Editing a minibinder against a Ciceribacter DUF982 domain-containing protein

The binder covered a mostly helical surface of a DUF982 domain-containing protein from Ciceribacter. One stretch offered arginines and other polar side chains, another mixed isoleucines and alanines with a glutamate, and loops bordered the site. All structures and binding effects described here were computed, not measured.

Target sequence: MEDHMNELHITWCKPVIIRLPSGLTRRFDGPYEAKDFLENEWPLRRGRHRDNASRQCEAALKRIGSAEIAREAFIAAAIEADCYDTGEIAAAA

Starting binder, 67 residues: MKLTLDEAATLFRILIRGYVIVKVARKKTRSGEKAEELRRMEEELDELLDKVGKEIEKLQEEERRSS

This is the structural model for those sequences.
Amino acid sequence: MEDHMNELHITWCKPVIIRLPSGLTRRFDGPYEAKDFLENEWPLRRGRHRDNASRQCEAALKRIGSAEIAREAFIAAAIEADCYDTGEIAAAA
Amino acid sequence: MKLTLDEAATLFRILIRGYVIVKVARKKTRSGEKAEELRRMEEELDELLDKVGKEIEKLQEEERRSS
């Protein structure tokens, strides 16, 4: 039980912020929330970077892959979906 | 040429930074020859990210099977 809860608490050194087409922002602190969002709420139906991110998040949760590789893969998926918020993009008017 | 898992992960991270930079530059450059060049750069980065991501998965699988 404690190991399962530790998987749910796997966190990234720095969170990932995305901005959805609706204008809402979402903060992701780790691969668990990211994988759930990629699978259930992602704005693109298909995407090779989305698929890679889901697999890397799963690998990180199973301790087969690195949490930081999953973070980078999630960023690539967000860029593919045009919703990665770098601050510069959000601040540009 | 064969990369280690650590090298592939580093390359992946570098490519993502370039992808962000090109995306930002495209927001600032909407038309003309430079805009077309940036669009092509983005397409090339997208393809390289896919290839490196697949290589990372392959290297992870090889490490798992040899355990």
């Amino acid at each position: 039980m404690e190991d399962h809860m530790n998987e749910l608490h796997i966190t990234w050194c720095k969170p990932v912020i995305i901005r959805l087409p609706s204008g809402l922002t979402r903060r992701f602190d780790g691969p668990y929330e990211a994988k759930d969002f990629l699978e259930n709420e992602w704005p693109l139906r298909r995407g090779r970077h989305r698929d890679n991110a889901s697999r890397q998040c799963e690998a990180a949760l199973k301790r087969i892959g690195s949490a930081e590789i999953a973070r980078e893969a999630f960023i690539a998926a967000a860029i593919e979906a045009d919703c990665y918020d770098t601050g510069e993009i959000a601040a540009a008017a | 040429m064969k990369l280690t898992l650590d090298e592939a992960a580093t390359l992946f991270r570098i490519l993502i930074r370039g992808y962000v930079i090109v995306k930002v530059a495209r927001k600032k450059t909407r038309s003309g020859e430079k805009a077309e060049e940036l669009r092509r750069m983005e397409e090339e980065l997208d393809e390289l990210l896919d290839k490196v991501g697949k290589e990372i998965e392959k290297l992870q699988e090889e490490e798992r099977r040899s355990s």

The binder's first helix lay along target Ile69 to Thr86, while its second faced target Arg48 to Gln56 and reached Ile64 and Ile69. Each step edited the running best, initially the starting binder, and only improvements were carried forward.

Step 1 was p.Ala9Met in the first helix, where alanine rested on target Ile69. The variant was predicted to underperform the running best. Methionine met the same isoleucine, so the contacts did not explain the loss.

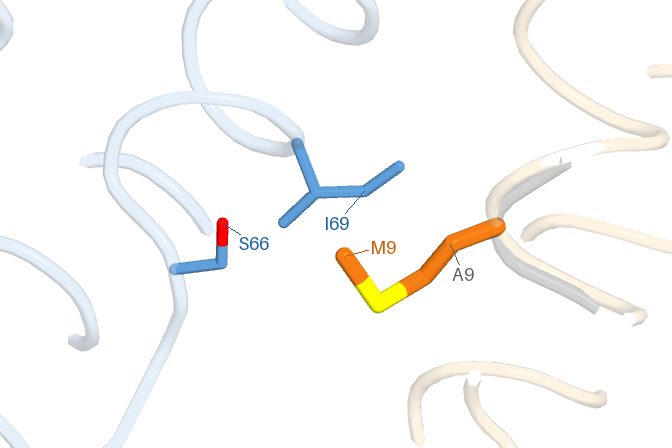
The p.Ala9Met edit, with the old side chain gray, the new one orange, and target Ser66 and Ile69 blue. These views use one predicted model apiece and draw its polar contacts as dashes; the discussion ignores those that don't recur across predictions.

Step 2 made p.Val24Ile at a first-helix valine that grazed target Thr86. The binder was expected to grip about as tightly as the running best. Isoleucine settled against Thr86, but its extra carbon apparently added little.

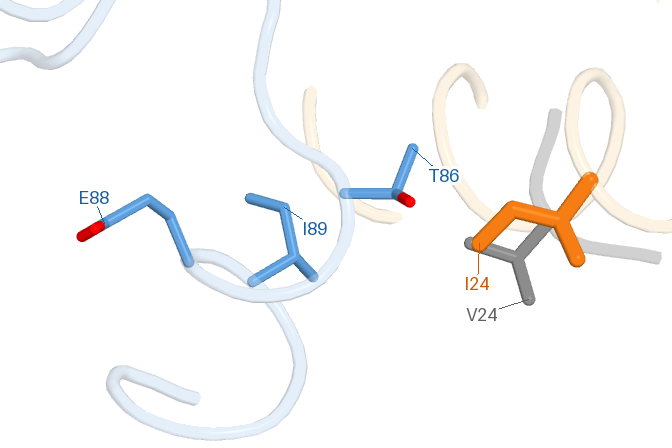
The p.Val24Ile edit beside target Thr86, Glu88 and Ile89.

Step 3 introduced p.Arg13Phe in the first helix, where arginine lay against target Glu72. Swapped into the running best, it hardly altered predicted binding. Phenylalanine also lay against Glu72, suggesting that a large side chain could serve here without a positive charge.

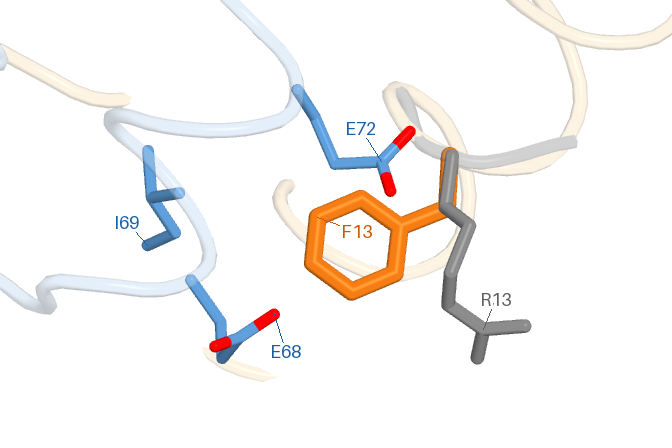
The p.Arg13Phe edit with target Glu68, Ile69 and Glu72.

Step 4 was p.Ile56Thr, at a second-helix isoleucine touching target Ile69. Judged against the running best, the modelled hold was far looser. Threonine kept that contact. A smaller, polar residue may have weakened the helix or its packing, though the contacts alone gave no explanation.

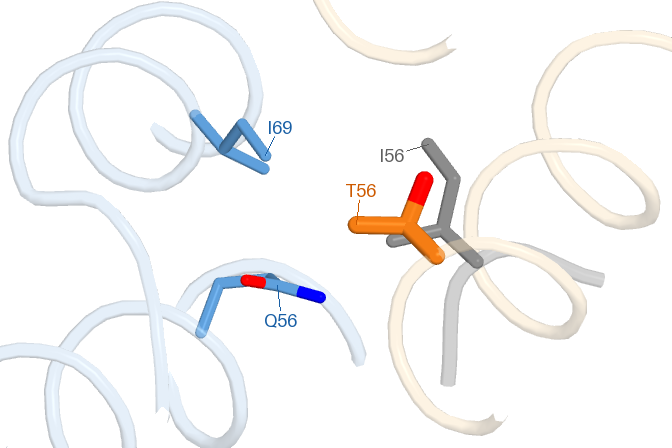
The p.Ile56Thr edit near target Gln56 and Ile69.

Step 5 made p.Ala9Arg, again replacing the alanine on target Ile69. It raised predicted affinity and entered the running best. Arginine stayed on Ile69, while binder Phe12, Tyr19 and Asp46 gained packing against target Ile69, Ala76 and His49, respectively. Binder Arg17, Ile56 and Gln60 lost their respective links to target Glu72, Ile69 and Gln56. The benefit may have come from this resettling, since methionine had added length without helping.

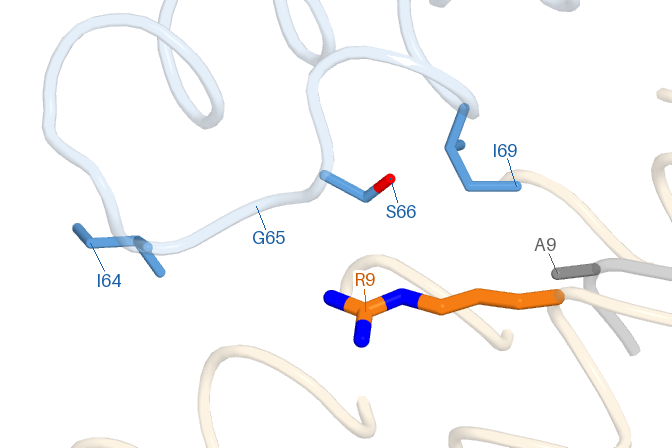
The p.Ala9Arg edit with target Ile64, Gly65, Ser66 and Ile69.

Step 6 introduced p.Asp50Gln in the second helix, where aspartate sat against target Arg48 in a salt bridge. This binder was predicted to fall far short of the running best. Glutamine still touched Arg48 but could not pair with its charge, a likely cause of the loss. The bridge from binder Lys23 to target Asp82 also disappeared.

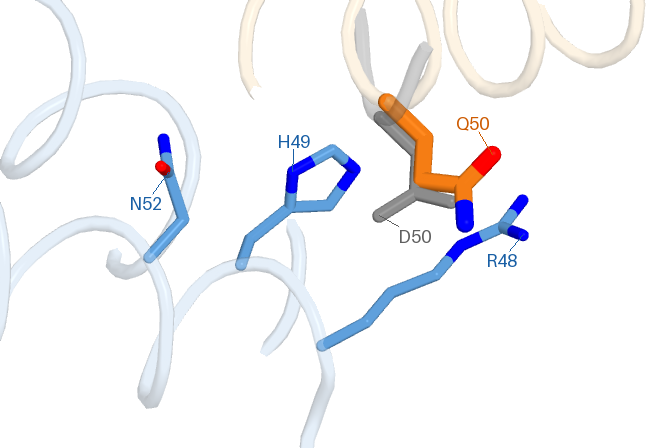
The p.Asp50Gln edit beside target Arg48, His49 and Asn52.

Step 7 combined p.Phe12Leu, p.Lys27Glu, p.Glu47Asp and p.Glu57Leu. In the first helix, Phe12 covered target Ile69, Glu72 and Ala73, and Lys27 brushed Thr86; in the second, Glu47 and Glu57 bridged to target Arg48 and Arg55. The binder was expected to grip far more loosely than the running best. Its Leu12 retained only Glu72, Glu27 had no lasting contact, Asp47 kept its bridge, and Leu57 met target Arg55 and Gln56 without one. Losing the aromatic ring plausibly mattered, but no edit was isolated.

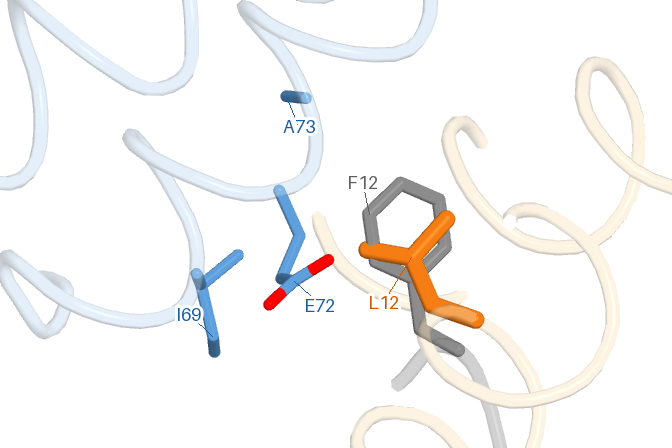
The p.Phe12Leu edit with target Ile69, Glu72 and Ala73.

Step 8 combined p.Arg13Asn, p.Asp46His, p.Gly53Pro and p.Arg64Asp. Binder Arg13 touched target Ile69 and Glu72. In the second helix, Asp46 bridged to target Arg48 and hydrogen-bonded to His49, Gly53 grazed target Gln56, and Arg64 met target Ile64. Together the edits severely impaired predicted binding. No reliable placement of the binder emerged, leaving the new contacts unknown. Proline within a helix and the removal of an acid near Arg48 were both plausible causes.

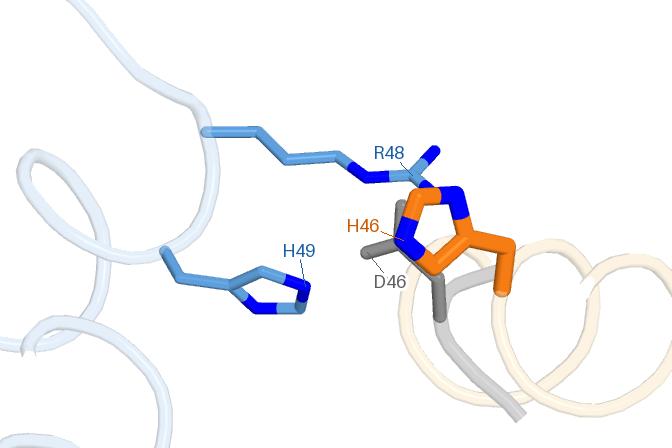
The p.Asp46His edit near target Arg48 and His49.

Step 9 made p.Phe12Met, p.Ile16Leu, p.Leu49Phe and p.Asp50Asn. Binder Phe12 covered the patch around target Ile69, Ile16 touched target Glu72 and Ala76, Leu49 brushed target His49, and Asp50 bridged to target Arg48. The computed hold was far looser than that of the running best. Binder Leu16 shifted to target Glu72 and Ala73, and Phe49 gained target Arg48, His49 and Asn52, but Met12 and Asn50 scarcely reached the target. Salt bridges rearranged, and those from binder positions 47 and 50 to Arg48 vanished. These losses probably outweighed the added packing.

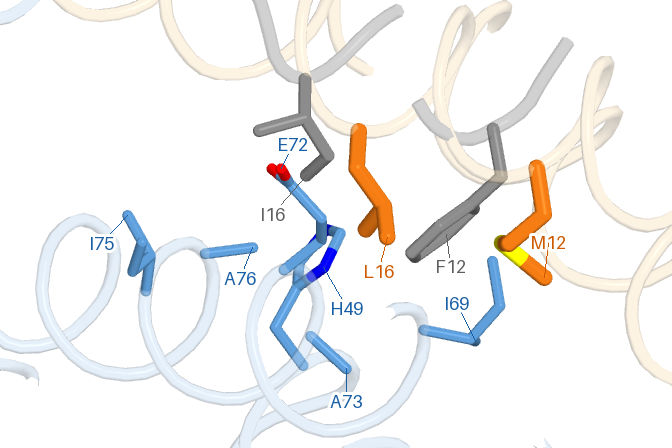
The p.Ile16Leu and p.Phe12Met edits with target Ile69, Glu72, Ala73 and Ala76.

Step 10 was p.Phe12Tyr, at the ring covering target Ile69, Glu72 and Ala73. Predicted affinity rose, and the edit joined Arg9 in the running best. Tyrosine preserved that packing and added a hydrogen bond to target Asn52. Its hydroxyl probably helped by reaching a polar partner while the ring stayed seated.

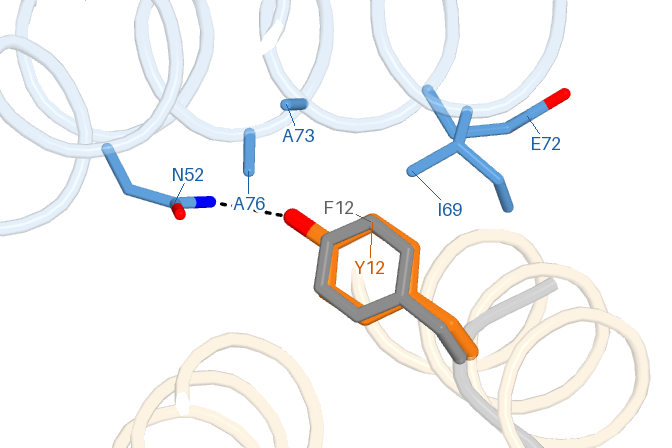
The p.Phe12Tyr edit among target Asn52, Ile69, Glu72 and Ala73.

Step 11 combined p.Arg9Gly, p.Arg13Ala, p.Ile21Ala and p.Asp50Met. Binder Arg9 lay on target Ser66 and Ile69, Arg13 on target Glu72, and Asp50 on target Arg48, while Ile21 had no stable partner. The variant was predicted to bind less well than the running best. Its Gly9 only grazed Ile69, Ala13 still met Glu72, Ala21 stayed clear, and Met50 touched target Arg48 and His49 without a salt bridge. Reduced cover of Ile69 and the missing charge pair may both have contributed.

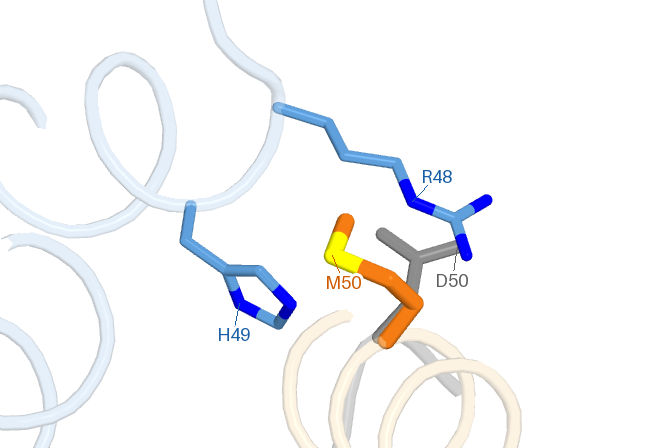
The p.Asp50Met edit beside target Arg48 and His49.

Step 12 made p.Arg13Ala alone, at the arginine against target Glu72. The expected grip was far looser than that of the running best. Alanine hardly reached Glu72, and binder Val20 left target Ile79. Given the earlier tolerance of phenylalanine, bulk seemed more important than charge. Why the preceding combination, which included this edit, suffered less was uncertain.

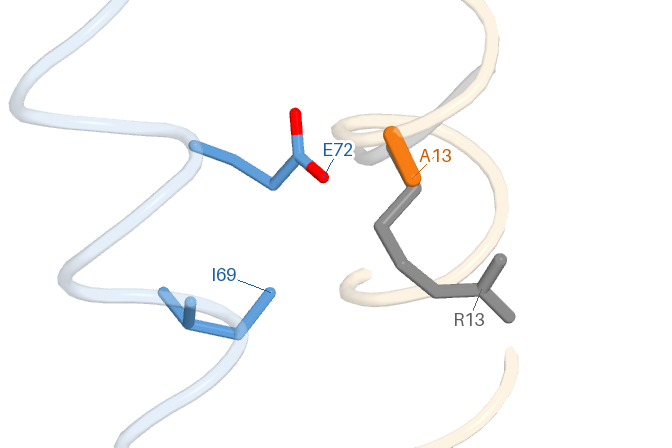
The p.Arg13Ala edit near target Ile69 and Glu72.

Step 13 introduced p.Glu47Asp by itself, shortening an acid paired with target Arg48. In the running best, it left modelled binding essentially unchanged. Aspartate kept the salt bridge, so either length apparently sufficed.

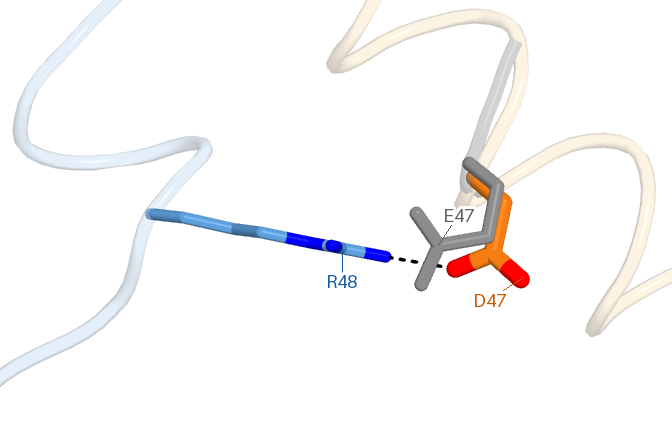
The p.Glu47Asp edit with target Arg48.

Step 14 combined p.Arg9Leu, p.Ile16Gly, p.Asp46Ser and p.Arg64Met. Binder Arg9 touched target Ser66 and Ile69, Ile16 sat on target Glu72, Ile75 and Ala76, Asp46 engaged target Arg48 and His49, and Arg64 met target Ile64. Against the running best, the predicted hold was much weaker. Binder Leu9 kept Ile69, Met64 kept Ile64, and Ser46 hydrogen-bonded to His49, but Gly16 lost its packing and the bridges to Arg48 disappeared. Both losses were likely costly, though their shares could not be separated.

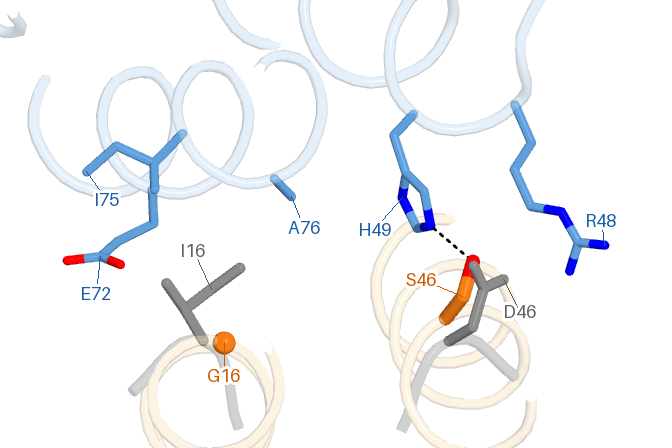
The p.Asp46Ser and p.Ile16Gly edits with target Arg48, His49, Glu72, Ile75 and Ala76.

Step 15 was p.Glu57Ala, at the glutamate bridged to target Arg55. Computed affinity stayed about level with the running best. Alanine only brushed target Arg55 and Gln56, suggesting that this bridge contributed little, perhaps because water competed for its charges.

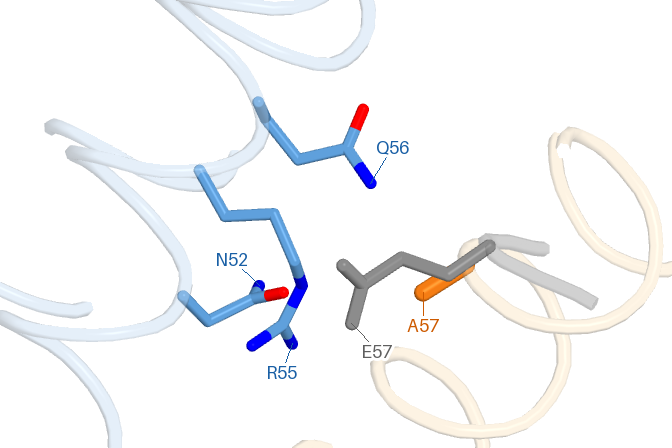
The p.Glu57Ala edit near target Asn52, Arg55 and Gln56.

Step 16 combined p.Arg9Tyr, p.Lys23Arg, p.Lys28Arg and p.Gly53Met. Binder Arg9 lay on target Ser66 and Ile69, Lys23 touched target Ile79, Lys28 had no lasting contact, and Gly53 grazed target Asn52 and Gln56. This binder was predicted to outperform the running best, and all four edits were kept. Its Tyr9 retained the same partners and Arg28 stayed free. Arg23 added a hydrogen bond to the Ile79 backbone and a bridge to target Asp82, while Met53 settled onto Asn52 and Gln56. Binder Asp50 replaced Tyr12 in hydrogen-bonding to Asn52, and Gln60 regained its bond to Gln56. Fuller packing and new polar links probably helped, but no single edit could be credited.

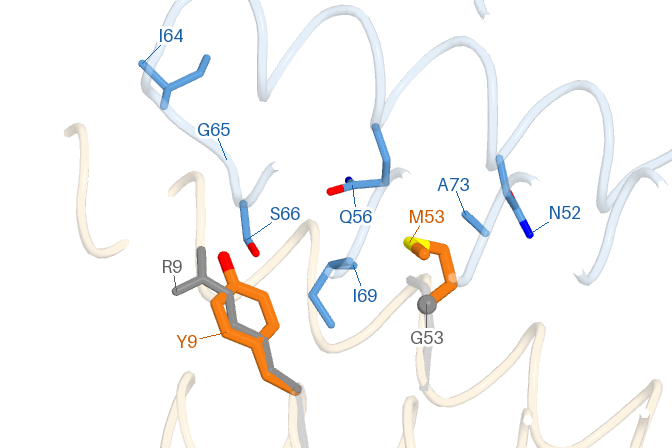
The p.Arg9Tyr and p.Gly53Met edits with target Asn52, Gln56, Ser66 and Ile69.

Step 17 repeated p.Val24Ile, with valine now resting on target Thr86. The binder was expected to grip about as tightly as the running best. Isoleucine made the same contact, and again its extra bulk seemed to offer nothing.

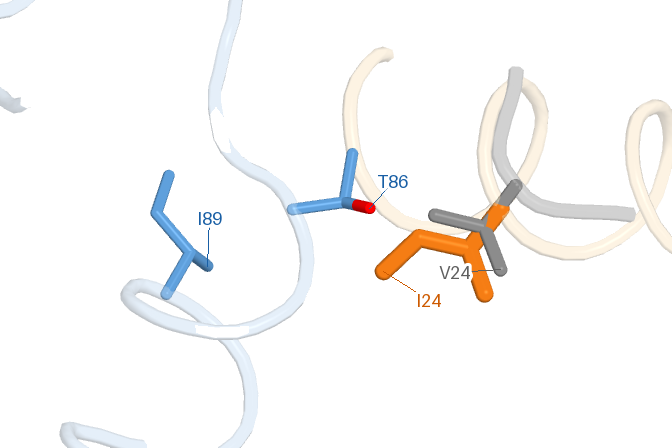
The p.Val24Ile edit beside target Thr86 and Ile89.

The overall best came from step 16 and was predicted to bind far better than the start, with a confidently modelled interface. Relative to the start, it carried p.Ala9Tyr, p.Phe12Tyr, p.Lys23Arg, p.Lys28Arg and p.Gly53Met.

Final binder: MKLTLDEAYTLYRILIRGYVIVRVARKRTRSGEKAEELRRMEEELDELLDKVMKEIEKLQEEERRSS

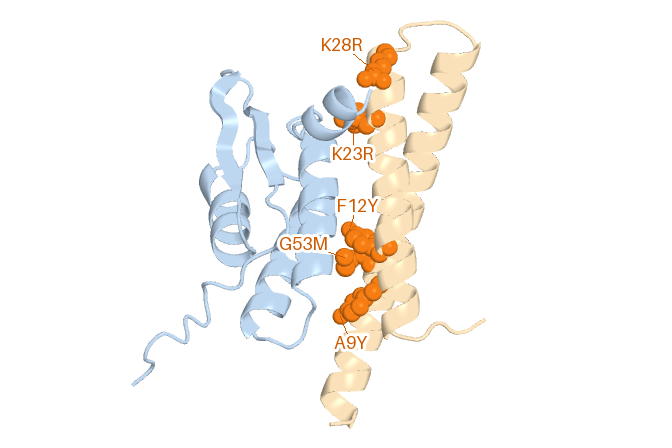
The final complex, with the target pale blue, the binder pale orange, and side chains that differ from the start as orange spheres.

On the binder's first helix, the predictions favored substantial side chains over target Ile69 to Ile79: an aromatic at 12, preferably tyrosine, and a large residue such as arginine or phenylalanine at 13, with Ile16, Tyr19 and Val20 continuing the packing. Position 9 benefited from arginine but not methionine. Binder Tyr9, Arg23 beside target Asp82, and Met53 over target Asn52 and Gln56 were supported only as part of a group.

On the second helix, the predictions favored acids at 46, 47 and 50 around target Arg48, with the clearest evidence for Asp50 and either acid acceptable at 47. The salt bridge at binder position 57 and extra bulk at 24 appeared dispensable. They disfavored neutralizing Asp50, alanine at 13 and threonine at 56, and, less certainly because those edits came in combinations, losing the ring at 12 or placing glycine at 16 or proline at 53.